Biochemist: The target is a bacterial GAF domain-containing protein, and the binder is a 74-residue minibinder.

Target: MSPEELSYLIPEDVLARLREVASAPNAKERLPFEVVHILKNNYPYYDWVGIYNLEEDDTLVLGPFLGKPSPHTRIKTDSGICGAAVREEQTIIIDDVNADPRYLACSLETKSEIVVPIFKNGVVVGEIDIDSHKHAAFTEVDRKLLEEIAVILSQVY

Starting binder: MSEKEKEKEEYREEFEEEAEEQYEQYFRQMLKIFKFAKKSGDKEDRKFFLEMFILYLKDFLEWLKEMFIKFLER

Backbone model:
């Protein structure tokens, strides 16, 4: 691939930008929106990007997002792939959501999903949730990038 | 009420509930962004939040168009 064919940021540039935003004034308000914005605009197969925040009543509440509206703005931690990521305290990659019994039906177009927990002081405080219309869209490259973003995001929790 | 009329009523109720929940998602984020843009003293923050607001507004208008088309097909 030639340099002029590279039309999106590589993972290192994404992380550098987000670290810059995280260190600036107003990071608490801006950083979650910046994360959703850069991910959705930089990776065409990220068809829906959202951040859920874990409330004290064990409910994940949707914050910033881009993509079509989700029917699941509040998810209990005992439900769905998002709930499983909280309980298992690890990233979950689903290559085919329609083959996973935990999947809460949200969109007919969604084929795969990645859910990445955000940890603060060893405790899950939220998660990054990304849907794709492509089967098996998420790989180790996506997991590593998103887990590093989750570390950056934790700075504003 | 006939079976056909019951089916139309149930479909309308599901459509209205879905639409209400979906536009509430947009309004919640748009209102939050507007408040952040209004409160920020930093020009770069204001520019970013205005860009985000425009993105949400564009998505909302496209969603509204789709919902209106679905309504007409009923």
């Amino acid at each position: 691939m030639s340099p002029e064919e590279l039309s999106y940021l590589i993972p290192e540039d994404v992380l550098a930008r987000l670290r810059e935003v995280a260190s600036a004034p107003n990071a608490k308000e801006r950083l979650p929106f910046e994360v959703v914005h850069i991910l959705k605009n930089n990776y065409p197969y990220y068809d829906w990007v959202g951040i859920y925040n874990l409330e004290e009543d064990d409910t994940l509440v949707l914050g910033p997002f881009l993509g079509k509206p989700s029917p699941h703005t509040r998810i209990k931690t005992d439900s769905g792939i998002c709930g499983a990521a909280v309980r298992e305290e690890q990233t979950i990659i689903i290559d085919d959501v329609n083959a996973d019994p935990r999947y809460l039906a949200c969109s007919l177009e969604t084929k795969s999903e990645i859910v990445v927990p955000i940890f603060k002081n060893g405790v899950v405080v939220g998660e990054i949730d990304i849907d794709s219309h492509k089967h098996a869209a998420f790989t180790e490259v996506d997991r590593k990038l998103l887990e590093e973003i989750a570390v950056i995001l934790s700075q504003v929790y | 009420m006939s079976e056909k009329e019951k089916e139309k009523e149930e479909y309308r109720e599901e459509f209205e509930e879905e639409a209400e929940e979906q536009y509430e998602q947009y309004f919640r984020q748009m209102l939050k962004i507007f408040k952040f843009a209004k409160k920020s003293g930093d020009k770069e923050d204001r520019k970013f939040f205005l860009e985000m607001f425009i993105l949400y507004l564009k998505d909302f208008l496209e969603w509204l168009k789709e919902m209106f088309i679905k309504f007409l097909e009923r």

Where is the site?

Structural biologist: The binder's two helices lie across a helical stretch of the target, from Glu29 to His37, a strand carrying Phe65 and Leu66, and the loop around Pro69. Every structure and binding effect here comes from computation, with nothing measured.

Biochemist: Would mutating the binder's Phe49 to Gln and Tyr56 to Val make it better?

Structural biologist: Probably not; it looks worse. Phe49 rests on the target's Glu29, Arg30 and Phe33, while Tyr56 covers Phe33, Phe65 and Leu66 and hydrogen-bonds to the Phe65 backbone. Their replacements only graze the target, so lost aromatic packing is the likely cost.

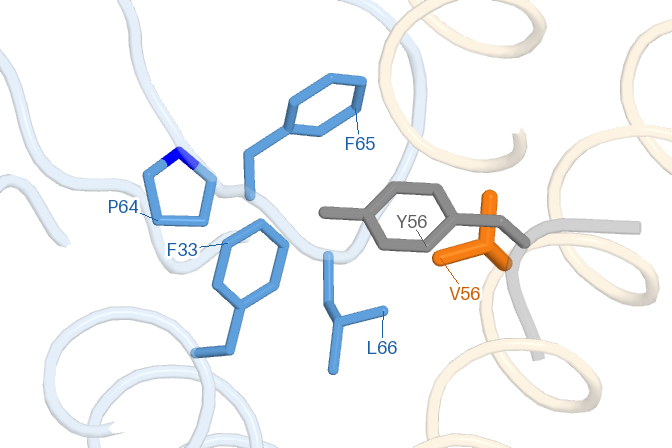
Tyr56 to Val near target Phe33, Phe65 and Leu66, with the old side chain gray, the new one orange and target residues blue. Dashes in these pictures mark polar contacts in a single prediction; a bond that most other predictions lack is treated as absent in the text.

Biochemist: Are Glu44 to Met, Phe48 to Leu and Glu66 to Asp likely to make it stickier?

Structural biologist: No, likely far less sticky, with no reliable placement on the target. Both glutamates are marginal contacts, whereas Phe48 spans the target's Arg30, Phe33, Glu34 and His37. I suspect the missing ring, though the mutations come together.

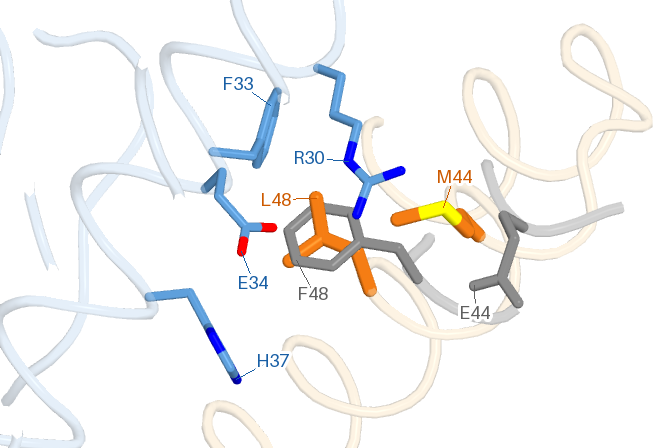
Phe48 to Leu and Glu44 to Met, with target Arg30, Phe33, Glu34 and His37.

Biochemist: How do Gln25 to Val and Tyr56 to Phe change binding?

Structural biologist: They leave predicted binding about as is. Val25 gives up a hydrogen bond to the target's Ser70 backbone but still touches Phe65 and Thr73. Phe56 loses the hydroxyl's bond and keeps the ring's packing, suggesting the ring matters more.

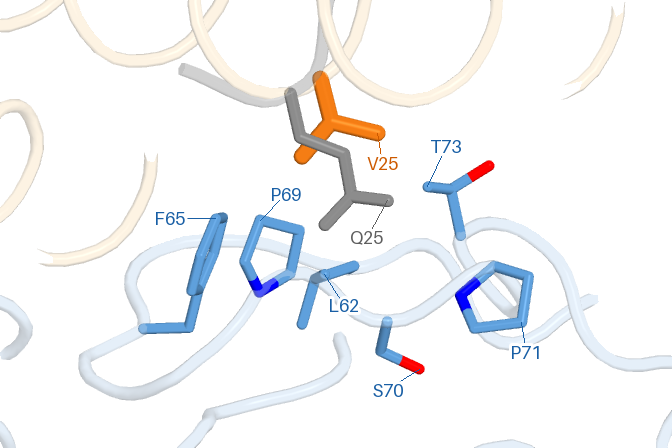
Gln25 to Val, with target Phe65, Ser70 and Thr73.

Biochemist: What do Ser40 to Tyr and Phe48 to His do to affinity?

Structural biologist: Predicted affinity drops sharply, and no convincing complex forms. Histidine is smaller and more polar than phenylalanine, so it may cover the target helix poorly. A bulky tyrosine could also disturb the binder's loop, where Ser40 just brushes target Asn26.

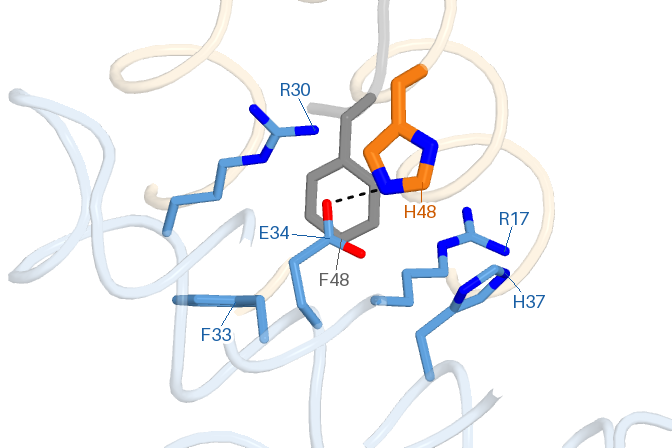
Phe48 to His, with target Arg30, Phe33, Glu34 and His37.

Biochemist: With Gln22 to Met, Gln25 to Lys and Phe36 to Tyr, is binding tighter or looser?

Structural biologist: Neither; the prediction roughly matches the starting binder, still the best design so far. Met22 eases off the target's Pro69, Lys25 moves the backbone hydrogen bond from Ser70 to Pro71, and Tyr36 keeps the packing on Glu29 and Phe33.

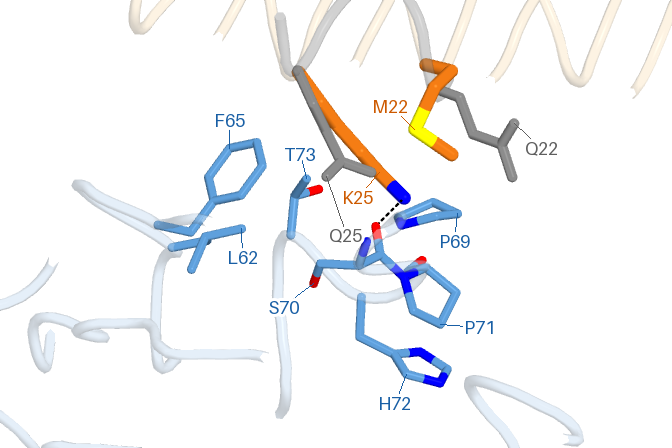
Gln25 to Lys and Gln22 to Met, with target Pro69, Ser70, Pro71 and Thr73.

Biochemist: Would Phe36 to Tyr with Glu51 to Lys improve the binder?

Structural biologist: Probably, yes, and both carry forward. Tyr36 sits on the target's Glu29 and Phe33 much as phenylalanine does. Lys51 just reaches target His37, where glutamate has no lasting contact. The charge reversal may help, but these small contact changes don't settle why.

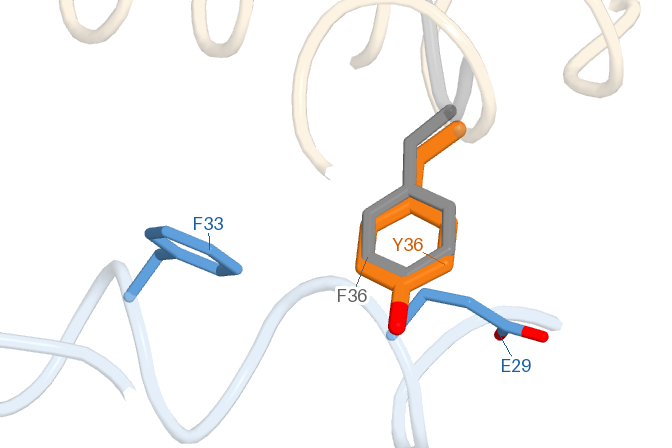
Phe36 to Tyr, with target Glu29 and Phe33.

Biochemist: Are Glu17 to Lys and Ile33 to Thr likely to make it stickier?

Structural biologist: Yes, likely stickier, making this the best design so far. Position 17 stays off the target, and Thr33, branched like isoleucine, still touches target Phe33. The binder's Lys32 regains contact with that ring while Met52 loses it, so the contacts offer no clear explanation.

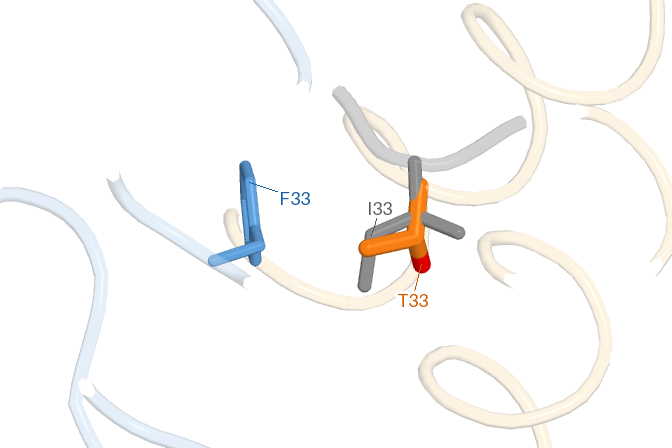
Ile33 to Thr, with target Phe33.

Biochemist: How do Lys32 to Leu, Glu44 to Lys and Phe48 to Leu change binding?

Structural biologist: They badly erode predicted binding, leaving no dependable bound arrangement. Position 48 again loses its ring, Lys44 puts positive charge near the target's Arg30, and Leu32 replaces a contact with target Phe33. Any of these could contribute.

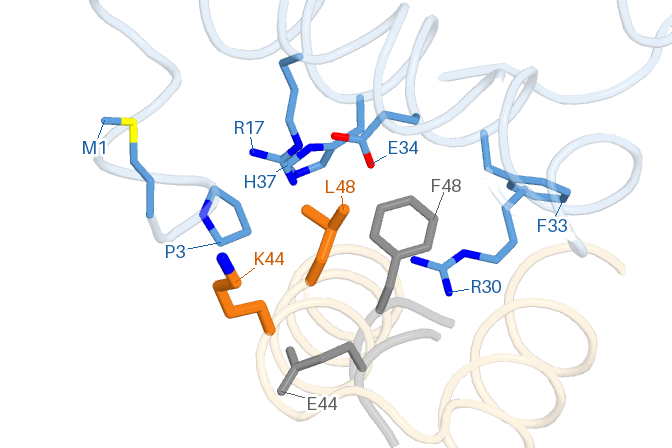
Phe48 to Leu and Glu44 to Lys, with target Arg17, Arg30, Phe33 and Glu34.

Biochemist: What is the effect on affinity of Gln25 to Val, Phe27 to Val and Gln29 to Asn?

Structural biologist: Computed affinity increases, and all three are kept. Val25 trades the target's Pro69 and Ser70 for hydrophobic Leu62. The shorter Asn29 retains the hydrogen bond to the Gly63 backbone and leans on Phe33 instead of Phe65. The binder's Arg28 now bonds to the Leu62 backbone, while position 27 touches nothing on the target. A closer fit along the strand may explain the gain.

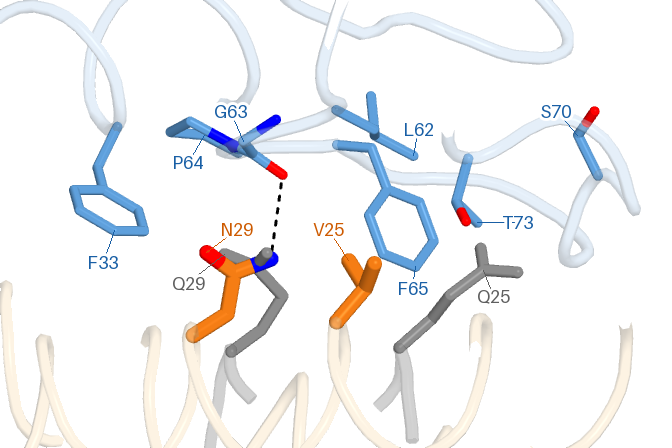
Gln25 to Val and Gln29 to Asn, with target Phe33, Leu62, Gly63 and Phe65.

Biochemist: Do Glu5 to Ser, Phe15 to Glu and Leu31 to Ser give a tighter or looser binder?

Structural biologist: Tighter, by prediction, so this becomes the best design so far. None of these positions holds contact with the target before or after, leaving the gain unexplained by the interface.

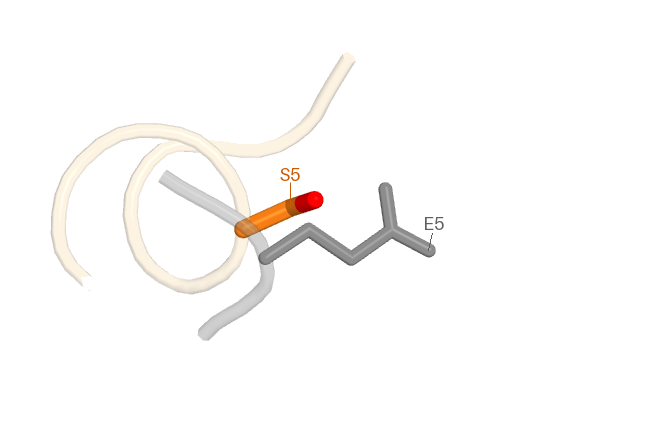
Glu5 to Ser, with no target residue close enough to draw.

Biochemist: Would Lys39 to Asn, Asp45 to His and Met52 to Tyr make it better?

Structural biologist: Probably not; it looks far worse. Asn39 loses the salt bridge to target Glu29. His45 still touches the target's Asn26 and Arg30, but without aspartate's hydrogen bond and salt bridge. Tyr52 keeps methionine's packing and bonds to the Phe33 backbone, apparently too little to compensate.

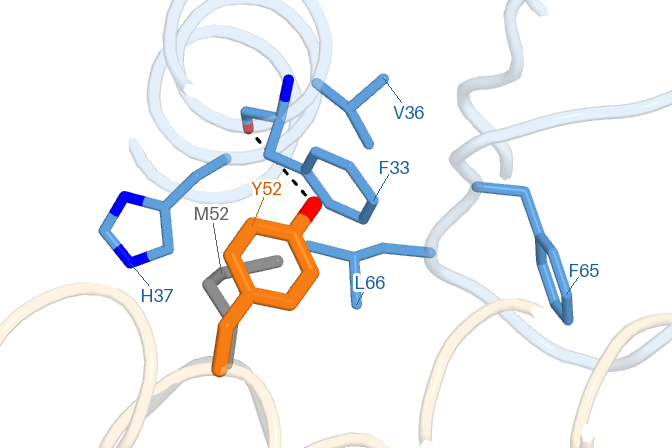
Met52 to Tyr, with target Phe33, His37 and Leu66.

Biochemist: Are Tyr36 to Asp and Asp45 to Val likely to make it stickier?

Structural biologist: No, likely much less sticky. Both positions lose their hold, and the binder shifts, slipping off target Pro69. Asp36 swaps a ring for a charge that target Glu29 may repel, and valine cannot pair with Arg30.

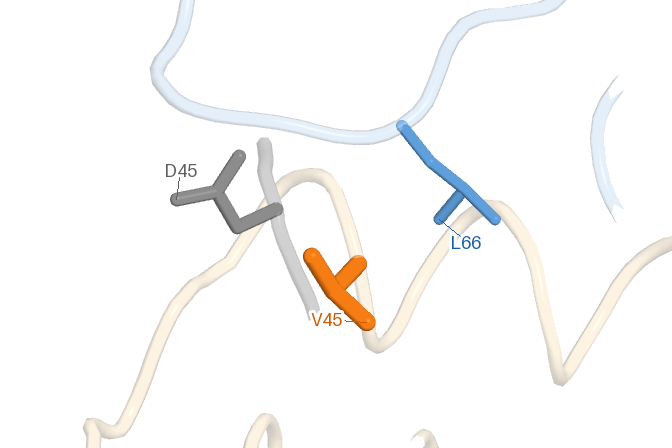
Asp45 to Val, with the old binder laid onto the new pose and target Leu66 drawn.

Biochemist: How do Asp45 to Val, Lys51 to Gln and Met52 to Gln change binding?

Structural biologist: They severely erode it in the model. Val45 merely rests against the target's Arg30, and the binder's Glu44 loses its salt bridge there too. Gln51 leaves target His37, and polar Gln52 gives up methionine's hydrophobic contact with Phe33 and Leu66.

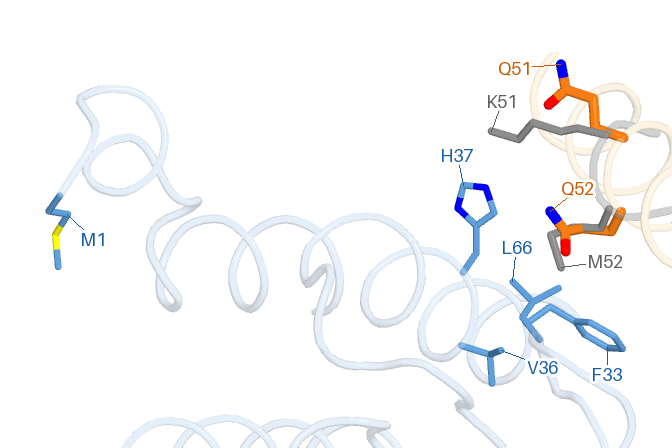
Met52 to Gln and Lys51 to Gln, with target Phe33, His37 and Leu66.

Biochemist: What happens to affinity with Arg28 to His, Lys39 to Phe and Phe48 to Gly?

Structural biologist: Expected affinity falls steeply. The bond to the target's Leu62 backbone goes, as do the salt bridge to Glu29 and position 48's packing on the helix. Glycine may also destabilize the binder's own helix.

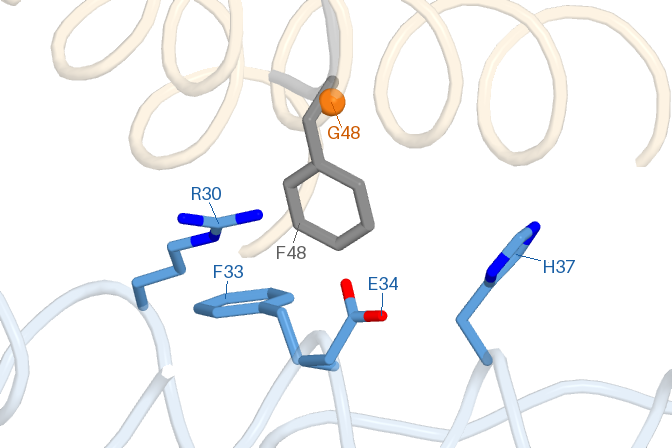
Phe48 to Gly, with target Arg30, Phe33, Glu34 and His37.

Biochemist: Against the best design so far, is Glu21 to Gln with Glu44 to Asp tighter or looser?

Structural biologist: Neither; predicted affinity is about level, and the mutations are not kept. Gln21 loosens contact with target Arg74. The shorter Asp44 loses the salt bridge to the target's Arg17 but keeps the one to Arg30, which may suffice.

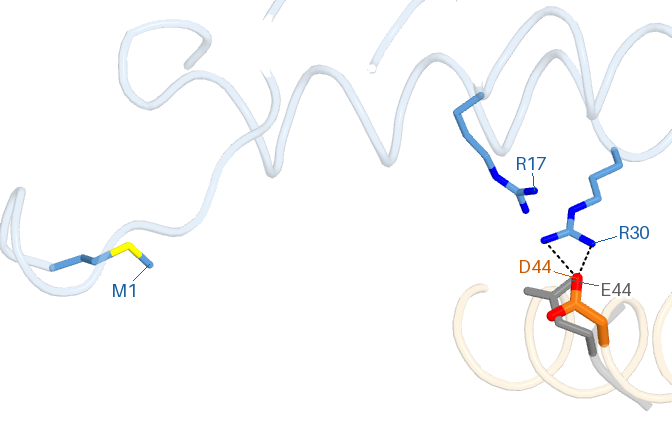
Glu44 to Asp, with target Arg17 and Arg30.

Biochemist: Would Phe48 to Tyr, Phe49 to Leu and Leu55 to Pro improve it?

Structural biologist: Probably not; it looks worse. Tyr48 hydrogen-bonds to the target's Glu34 and reaches Arg17, but abandons Arg30, Phe33 and His37. Leu49 loses Glu29. Pro55 touches target Leu66, though proline could kink the binder's helix.

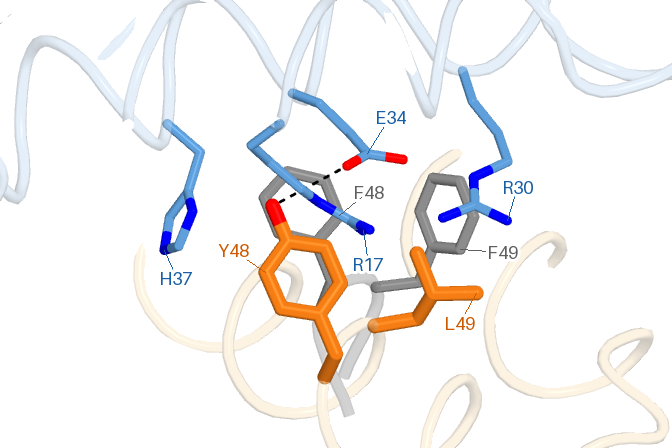
Phe48 to Tyr and Phe49 to Leu near target Arg17, Arg30, Glu34 and His37, with the old binder laid onto the new pose.

Biochemist: Which design is best overall?

Structural biologist: The one carrying Ser5, Glu15, Lys17, Val25, Val27, Asn29, Ser31, Thr33, Tyr36 and Lys51. It is predicted to bind far better than the start, with a confidently modelled interface.

Final binder: MSEKSKEKEEYREEEEKEAEEQYEVYVRNMSKTFKYAKKSGDKEDRKFFLKMFILYLKDFLEWLKEMFIKFLER

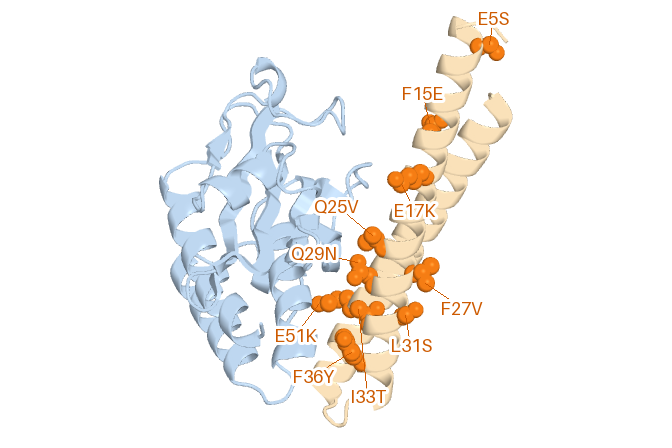
The whole final complex, with the target pale blue, the binder pale orange and side chains that differ from the start as orange spheres.

Biochemist: So what does this target want from a binder?

Structural biologist: The predictions favor a hydrophobic cover over the target's Phe33, His37, Phe65 and Leu66, supplied by the binder's Phe48, Met52 and aromatic rings at 36 and 56, with Phe49 alongside. Around it they favor matched charges: Asp45 and an acid at 44 facing target Arg30, and Lys39 facing target Glu29. Along the target's strand, they favor compact Val25 with backbone hydrogen bonds from Arg28 and Asn29.

Mutations always come in groups, so each residue's share is inferred. Still, every design replacing Phe48 or Asp45 is predicted to bind worse. Avoid those swaps, along with shrinking the interface rings or putting like charges beside the target's Arg30 and Glu29.